# A nanobody against the MI domain-containing protein of Rotaria sordida

This site poses a problem of mixed chemistry. Its helices present leucines, valines, isoleucines and a tryptophan among charged and polar groups, and a binder must cover the nonpolar surface without stranding those groups away from water. The target is an MI domain-containing protein from Rotaria sordida, possibly a single domain of it, and the binder is a 126-residue nanobody. All structures and binding effects here come from computation, not measurement.

Target sequence: MIHLGKTISTNTDPEQCAFKLLQMDLNPQQEMELCQMIMDICVQRRTYEAFFGLLSQALCVFKKEYVQYFEKLIQVQYKTGHGLENVKLRSAAKLFTHLLVTNTMSWAALDHIPIAEEDKTSTSAKFLKMLLSEVIQHLSEPHEIIL

Starting nanobody: QVQLVESGGGLVQAGGSLRLSCAASGRTSGILLYGWFRQAQGKEREFVATIFWIGSRTYYTNSVKGRFTISRDDATNTVYLQMNSLKPEDTAIYYCAALVALDDEGLDPDNLDIYWGQGTQVTVSS

Predicted complex (target, then binder):
Amino acid sequence: MIHLGKTISTNTDPEQCAFKLLQMDLNPQQEMELCQMIMDICVQRRTYEAFFGLLSQALCVFKKEYVQYFEKLIQVQYKTGHGLENVKLRSAAKLFTHLLVTNTMSWAALDHIPIAEEDKTSTSAKFLKMLLSEVIQHLSEPHEIIL
Amino acid sequence: QVQLVESGGGLVQAGGSLRLSCAASGRTSGILLYGWFRQAQGKEREFVATIFWIGSRTYYTNSVKGRFTISRDDATNTVYLQMNSLKPEDTAIYYCAALVALDDEGLDPDNLDIYWGQGTQVTVSS
């Protein structure tokens, strides 16, 4: 765990970082914990850093099993994002937006919107609004950059 | 404020087609996107499709890709869901939703509201 956090925190190239993490021969339980750690480090920064979206994408591209870990994380964010400050919630939304708009994660990950129906749990509704606003911001940019 | 009214639901045989409509009224100039959701009896509400106002980008849940098409008519403030090759597992109450900006100033969550329609029943028999 400490070694994984150090690798993430000391690398500046998302693809090299992903490659190093994948060489650690993690079991599936540890892979899920790694994805949670990436999110935790991401939201603790003062502002969102694109490195975390790119790292997450690189893991999913290099090893497809990582897609389902991030799909689980977004569902957990709906359910357990209670009490997160707006800045942290926005950083999480920016990471997931990157995965959605790059087609790394399926929009099916939004299936089964957690029990927030009519119950008006402000946390679930707030995260959904924030996620959709980040997607809209991305789509408003005049230029898509893959090159 | 925005009101959403769904229509077009009904009973149809497997393999058949239906077209759902969602007419928006009220302060519609602030609508940023529409979505369709559905809820089968005893299950949680699930995402079906969305259409963004900017760029006309559309997204679908996997189980409906290639069968369902979301579209909009800006002149009438109406969004549609064309459902083809219907299956019994598509049976659900279908809800229209809209994300609306309260003013022109920003996309902060405090400036956004989600409005839901009352739903329309779709029943697909085998």

Numbering is sequential along each chain and follows no antibody scheme. Every replacement is made in the binder, and each candidate is built on and compared with the reference, the best design so far.

## CDR2 at target Ser140 and Trp107

The first candidate carries p.Ile54Leu, at a CDR2 residue that rests against target Ser140. The predicted effect on affinity is strongly detrimental. No reliable binding pose emerges, and isoleucine stays. The two side chains are isomers, so the position of the branch may matter here.

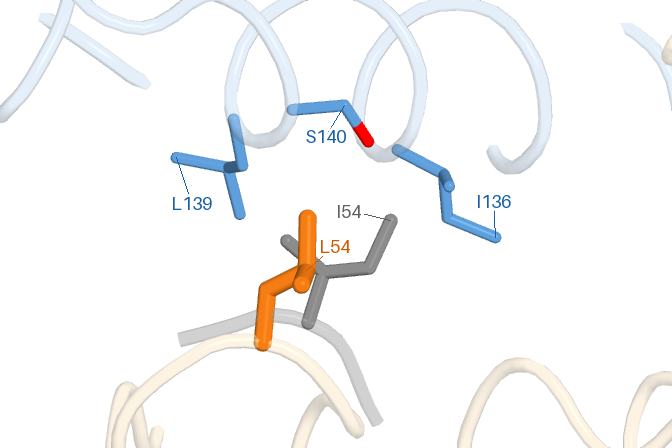
The p.Ile54Leu replacement beside target Ile136, Leu139 and Ser140, with the old side chain gray, the new one orange and target residues blue. The close-ups each come from a single predicted structure, whose polar contacts are dashed; the description keeps to bonds found in a majority of the models.

Binder Tyr59 packs against target Trp107. In the computational screen, p.Tyr59Leu is predicted to weaken binding greatly. The complex cannot be modelled with confidence, and the candidate is dropped. Leucine is hydrophobic but probably cannot match a flat ring against the indole.

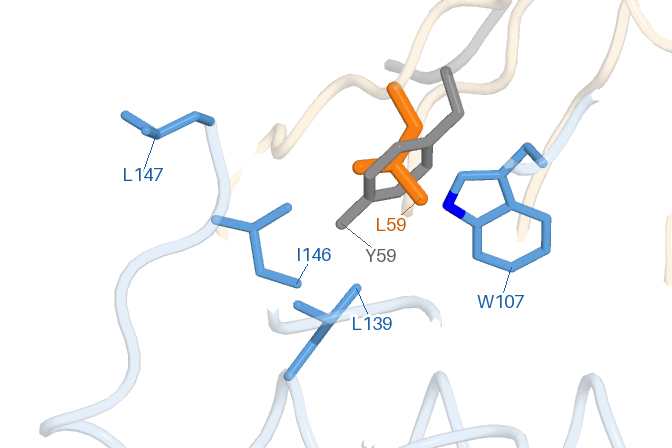
The p.Tyr59Leu replacement near target Trp107, Leu139, Ile146 and Leu147.

With p.Tyr59Trp, the ring that meets target Trp107 is enlarged. This is expected to make the nanobody bind much worse. Its placement is again uncertain, so tyrosine remains. Aromatic character alone seems insufficient, perhaps because a fused ring is too bulky.

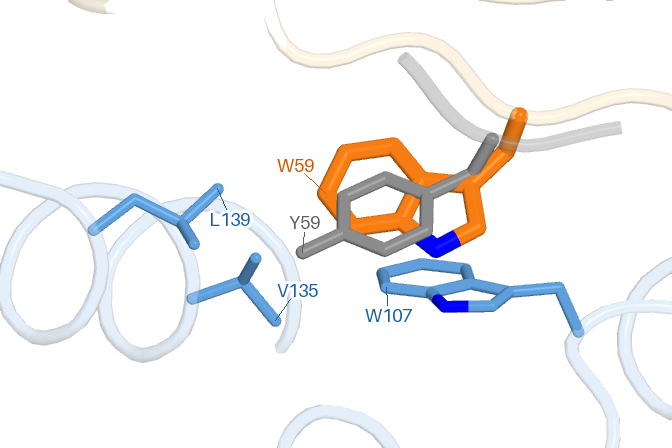
The p.Tyr59Trp replacement near target Trp107, Val135 and Leu139.

## CDR3 around target Lys129

Binder Pro109, which lies against target Met130, is modified through p.Pro109Gly. Predicted affinity falls steeply. There is no dependable pose, and proline is retained. Glycine offers no side chain for packing and may also loosen a loop that proline restrains.

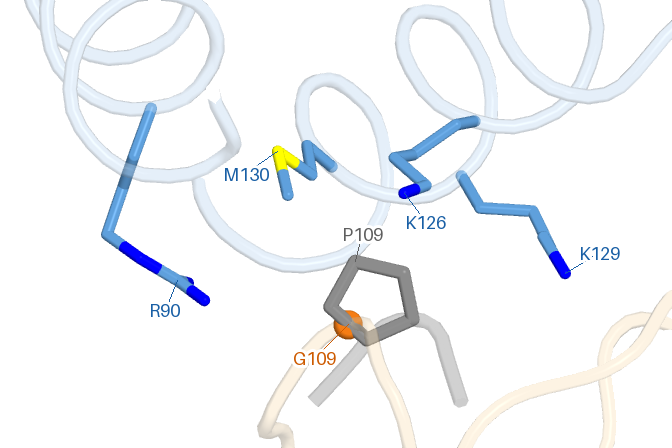
The p.Pro109Gly replacement near target Lys126, Lys129 and Met130.

Next comes p.Ile114Phe, where the binder's isoleucine touches target Leu128 and Lys129. The replacement seems to enhance modelled affinity, and this candidate becomes the reference. Phenylalanine keeps both contacts and reaches target Leu132, although binder Leu33 loses touch with target Ile136. The ring probably covers more of the patch formed by the leucines and the hydrocarbon stem of the lysine.

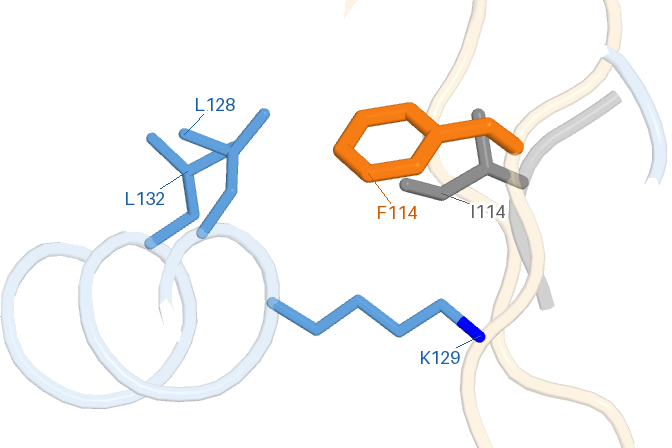
The p.Ile114Phe replacement with target Leu128, Lys129 and Leu132.

One candidate combines p.Phe52Val, p.Asp113Glu and p.Phe114Ile. In the reference, binder Phe52 covers target Trp107, Val135, Ile136 and Leu139, binder Asp113 forms a salt bridge with target Lys129, and binder Phe114 has the contacts just described. What the trio does to predicted binding is weaken it severely. No convincing complex forms, and the reference stands. Losing two rings plausibly costs packing, but the individual effects cannot be separated.

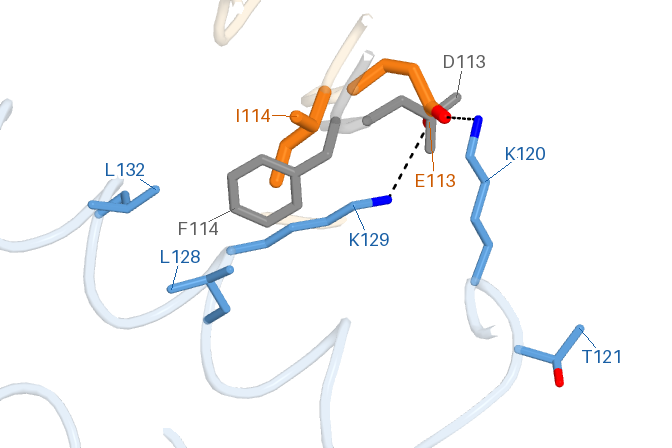
The p.Phe114Ile and p.Asp113Glu replacements near target Lys120, Leu128, Lys129 and Leu132.

## The surface spanning target Trp107 and Leu132

The replacement p.Tyr59Phe removes the hydroxyl from the ring packed against target Trp107. Little or no effect on affinity is expected, and the reference keeps tyrosine. Phenylalanine preserves the contact, which suggests that the six-membered ring matters and the hydroxyl is dispensable.

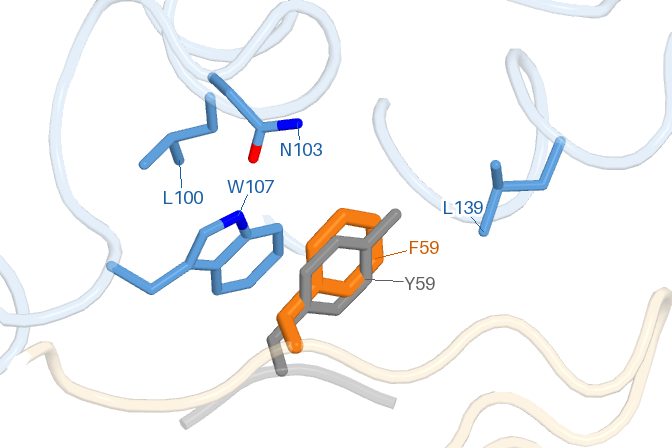
The p.Tyr59Phe replacement near target Leu100, Asn103, Trp107 and Leu139.

Another candidate joins p.Leu33Ser, p.Tyr59Gln and p.Leu99Phe. Both binder leucines, in CDR1 and CDR3 respectively, touch target Leu132, while the tyrosine meets target Trp107. The screen predicts far weaker binding, and the set is discarded. Binder Ser33 has no lasting contact, Gln59 packs against and hydrogen-bonds to target Trp107, and Phe99 spans target Lys129, Leu132 and Ile136. The new contacts may fail to repay the lost leucine and tyrosine packing, or Phe99 may itself crowd the site.

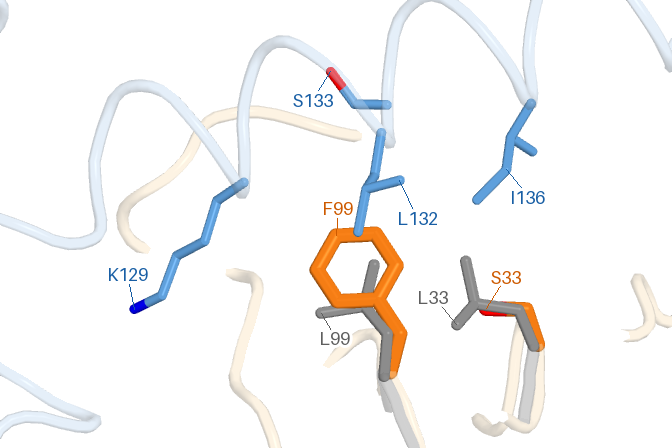
The p.Leu99Phe and p.Leu33Ser replacements near target Lys129, Leu132, Ser133 and Ile136.

With p.Phe52Asp, a carboxylate replaces the ring that covers target Trp107, Val135, Ile136 and Leu139. The nanobody is predicted to bind much worse. It finds no well-defined position, and phenylalanine stays. Burying a charge among these nonpolar side chains would probably cost hydration while sacrificing the ring's packing.

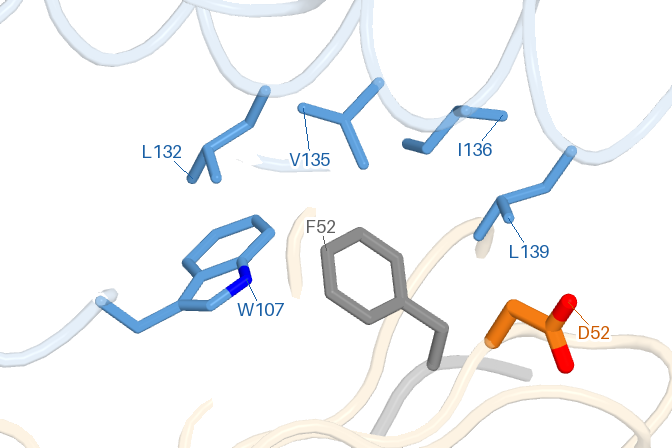
The p.Phe52Asp replacement with target Trp107, Leu132, Val135, Ile136 and Leu139.

Binder Leu112 packs against target Lys129 and hydrogen-bonds to it through its own backbone. Upon p.Leu112Tyr, computed affinity drops sharply. The pose is too uncertain to interpret, and leucine is kept. Tyrosine has the same backbone groups, so its larger, stiffer side chain may disturb the seating of CDR3.

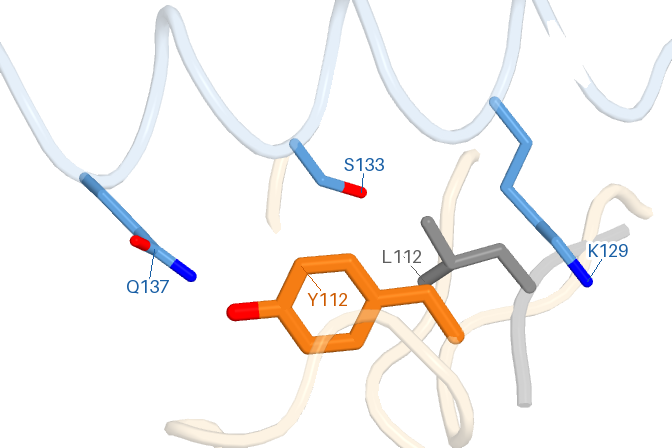
The p.Leu112Tyr replacement near target Lys129, Ser133 and Gln137.

The replacement p.Leu33Met alters a binder side chain that touches target Leu132. It seems to leave predicted affinity intact, and it is not adopted. Methionine makes the same contact, so another nonpolar chain of similar size apparently serves about as well.

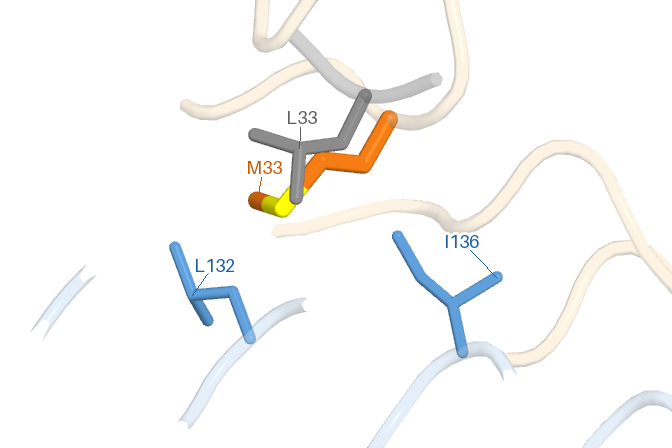
The p.Leu33Met replacement beside target Leu132 and Ile136.

With p.Phe52Trp, a larger ring faces target Trp107, Val135, Ile136 and Leu139. What this does to modelled binding is weaken it greatly, so the reference is unchanged. Tryptophan keeps those contacts and adds target Leu132, but binder Leu33 loses that same partner. Binder Asn62 also loses its hydrogen bond to target Ser106, and binder Glu46 is no longer close to the like charge of target Asp111. The indole may displace its neighbours, which would mean phenylalanine already fills the available space.

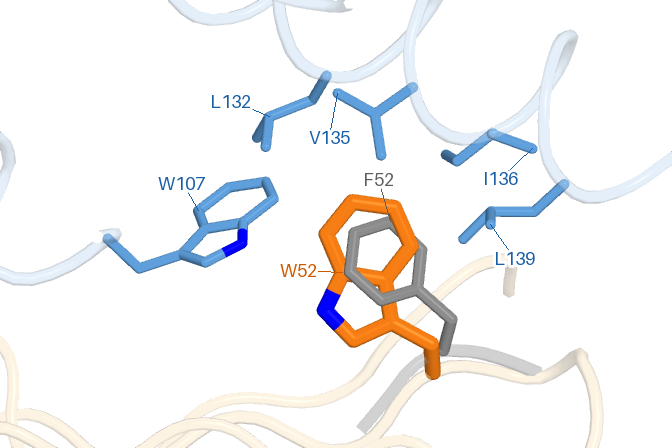
The p.Phe52Trp replacement with target Trp107, Leu132, Val135, Ile136 and Leu139.

## The loops and the margins of the site

The replacement p.Tyr34Met changes a CDR1 residue with no persistent target contact. The predicted effect on affinity is beneficial, and the candidate becomes the reference. Methionine makes no lasting contact either, and the hydrogen bond from binder Asn62 to target Ser106 disappears. The contacts do not explain the gain, which might arise from packing within the nanobody.

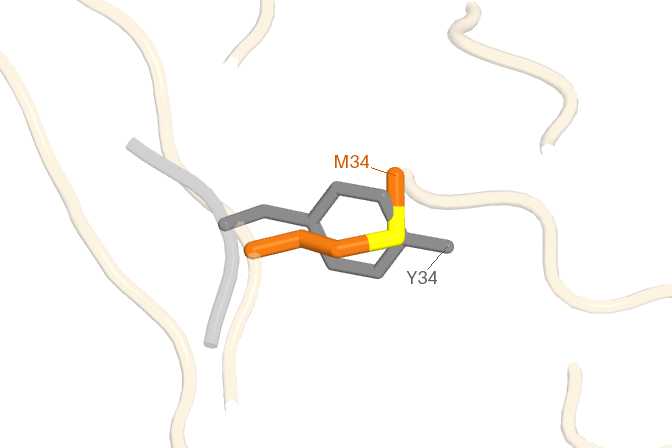
The p.Tyr34Met replacement, with no target residue near enough to be drawn.

Small polar residues enter together as p.Tyr59Ser, p.Asp113Thr and p.Phe114Ser. Beforehand, binder Tyr59 meets target Trp107, binder Asp113 only grazes target Lys120 and Lys129, and binder Phe114 covers target Leu128, Lys129 and Leu132. The screen predicts a large loss of binding. No trustworthy pose results, and all three are rejected. Stripping rings from two hydrophobic patches is a likely cause, though no single replacement can be blamed.

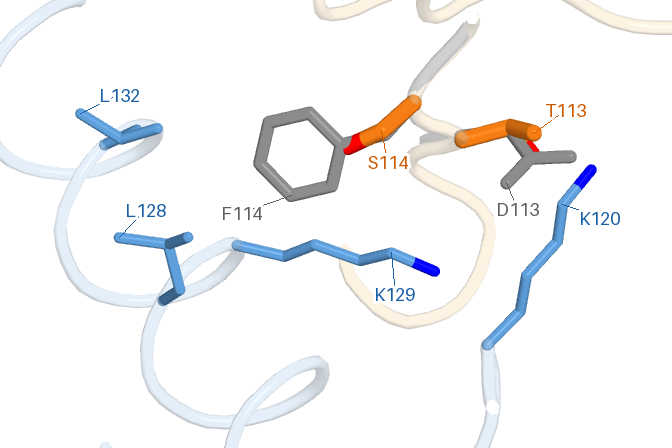
The p.Phe114Ser and p.Asp113Thr replacements laid onto the reference pose, near target Lys120, Leu128, Lys129 and Leu132.

A further candidate carries p.Gly55Asn, p.Tyr59Phe and p.Asp104Gly. Of the binder's old residues, only Tyr59 holds a steady contact, with target Trp107. The combination is expected to make the nanobody bind better, and it becomes the reference. Binder Asn55 hydrogen-bonds to the backbone of target Leu139, Phe59 touches target Val101 as well as Trp107, and Gly104 has no stable partner. Binder Arg57 gains a hydrogen bond to the backbone of target Val101 and a salt bridge with target Glu144. Since p.Tyr59Phe alone was neutral in an earlier background, these polar links may contribute, but the credit belongs to the set.

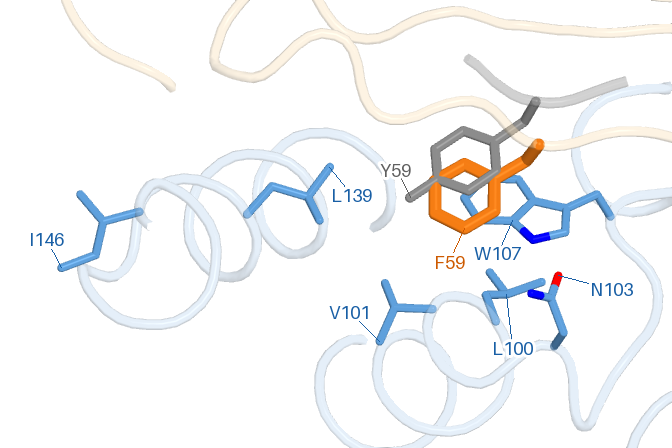
The p.Tyr59Phe replacement near target Leu100, Val101, Asn103, Trp107 and Leu139.

## What the site asks of a binder

This last reference is the best design overall, carrying p.Tyr34Met, p.Gly55Asn, p.Tyr59Phe, p.Asp104Gly and p.Ile114Phe. Its interface is modelled with confidence, and it is predicted to bind far better than the starting nanobody.

Final nanobody: QVQLVESGGGLVQAGGSLRLSCAASGRTSGILLMGWFRQAQGKEREFVATIFWINSRTFYTNSVKGRFTISRDDATNTVYLQMNSLKPEDTAIYYCAALVALDGEGLDPDNLDFYWGQGTQVTVSS

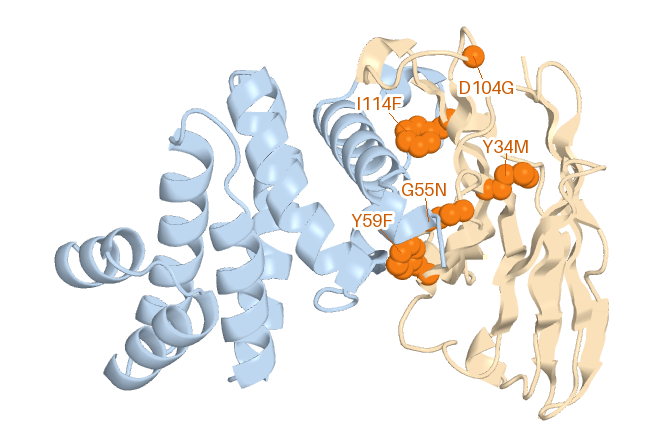
The whole final complex, with the target pale blue, the binder pale orange and the side chains that differ from the start as orange spheres.

The predictions favor three six-membered rings in the binder: Phe52 over target Trp107, Val135, Ile136 and Leu139; phenylalanine or tyrosine at 59 against target Trp107; and Phe114 over target Leu128, Lys129 and Leu132. Around them, they favor keeping binder Ile54, Pro109 and Leu112, with leucine or methionine at 33 and methionine at 34. In the final model, binder framework residues Phe37, Phe47 and Trp116 extend the nonpolar cover. Polar links complete the interface, from binder Asn55 and Arg57 to the target backbone, Arg57 to target Glu144, and Asp113 to target Lys120, although none is tested alone.

The predictions disfavor a charge at binder position 52, tryptophan at 52 or 59, leucine at 54 or 59, glycine at 109, tyrosine at 112, and combinations that trade the rings for smaller side chains. Added bulk or extra contacts do not suffice, and the modelled site favors side chains whose size and shape match the patch they cover.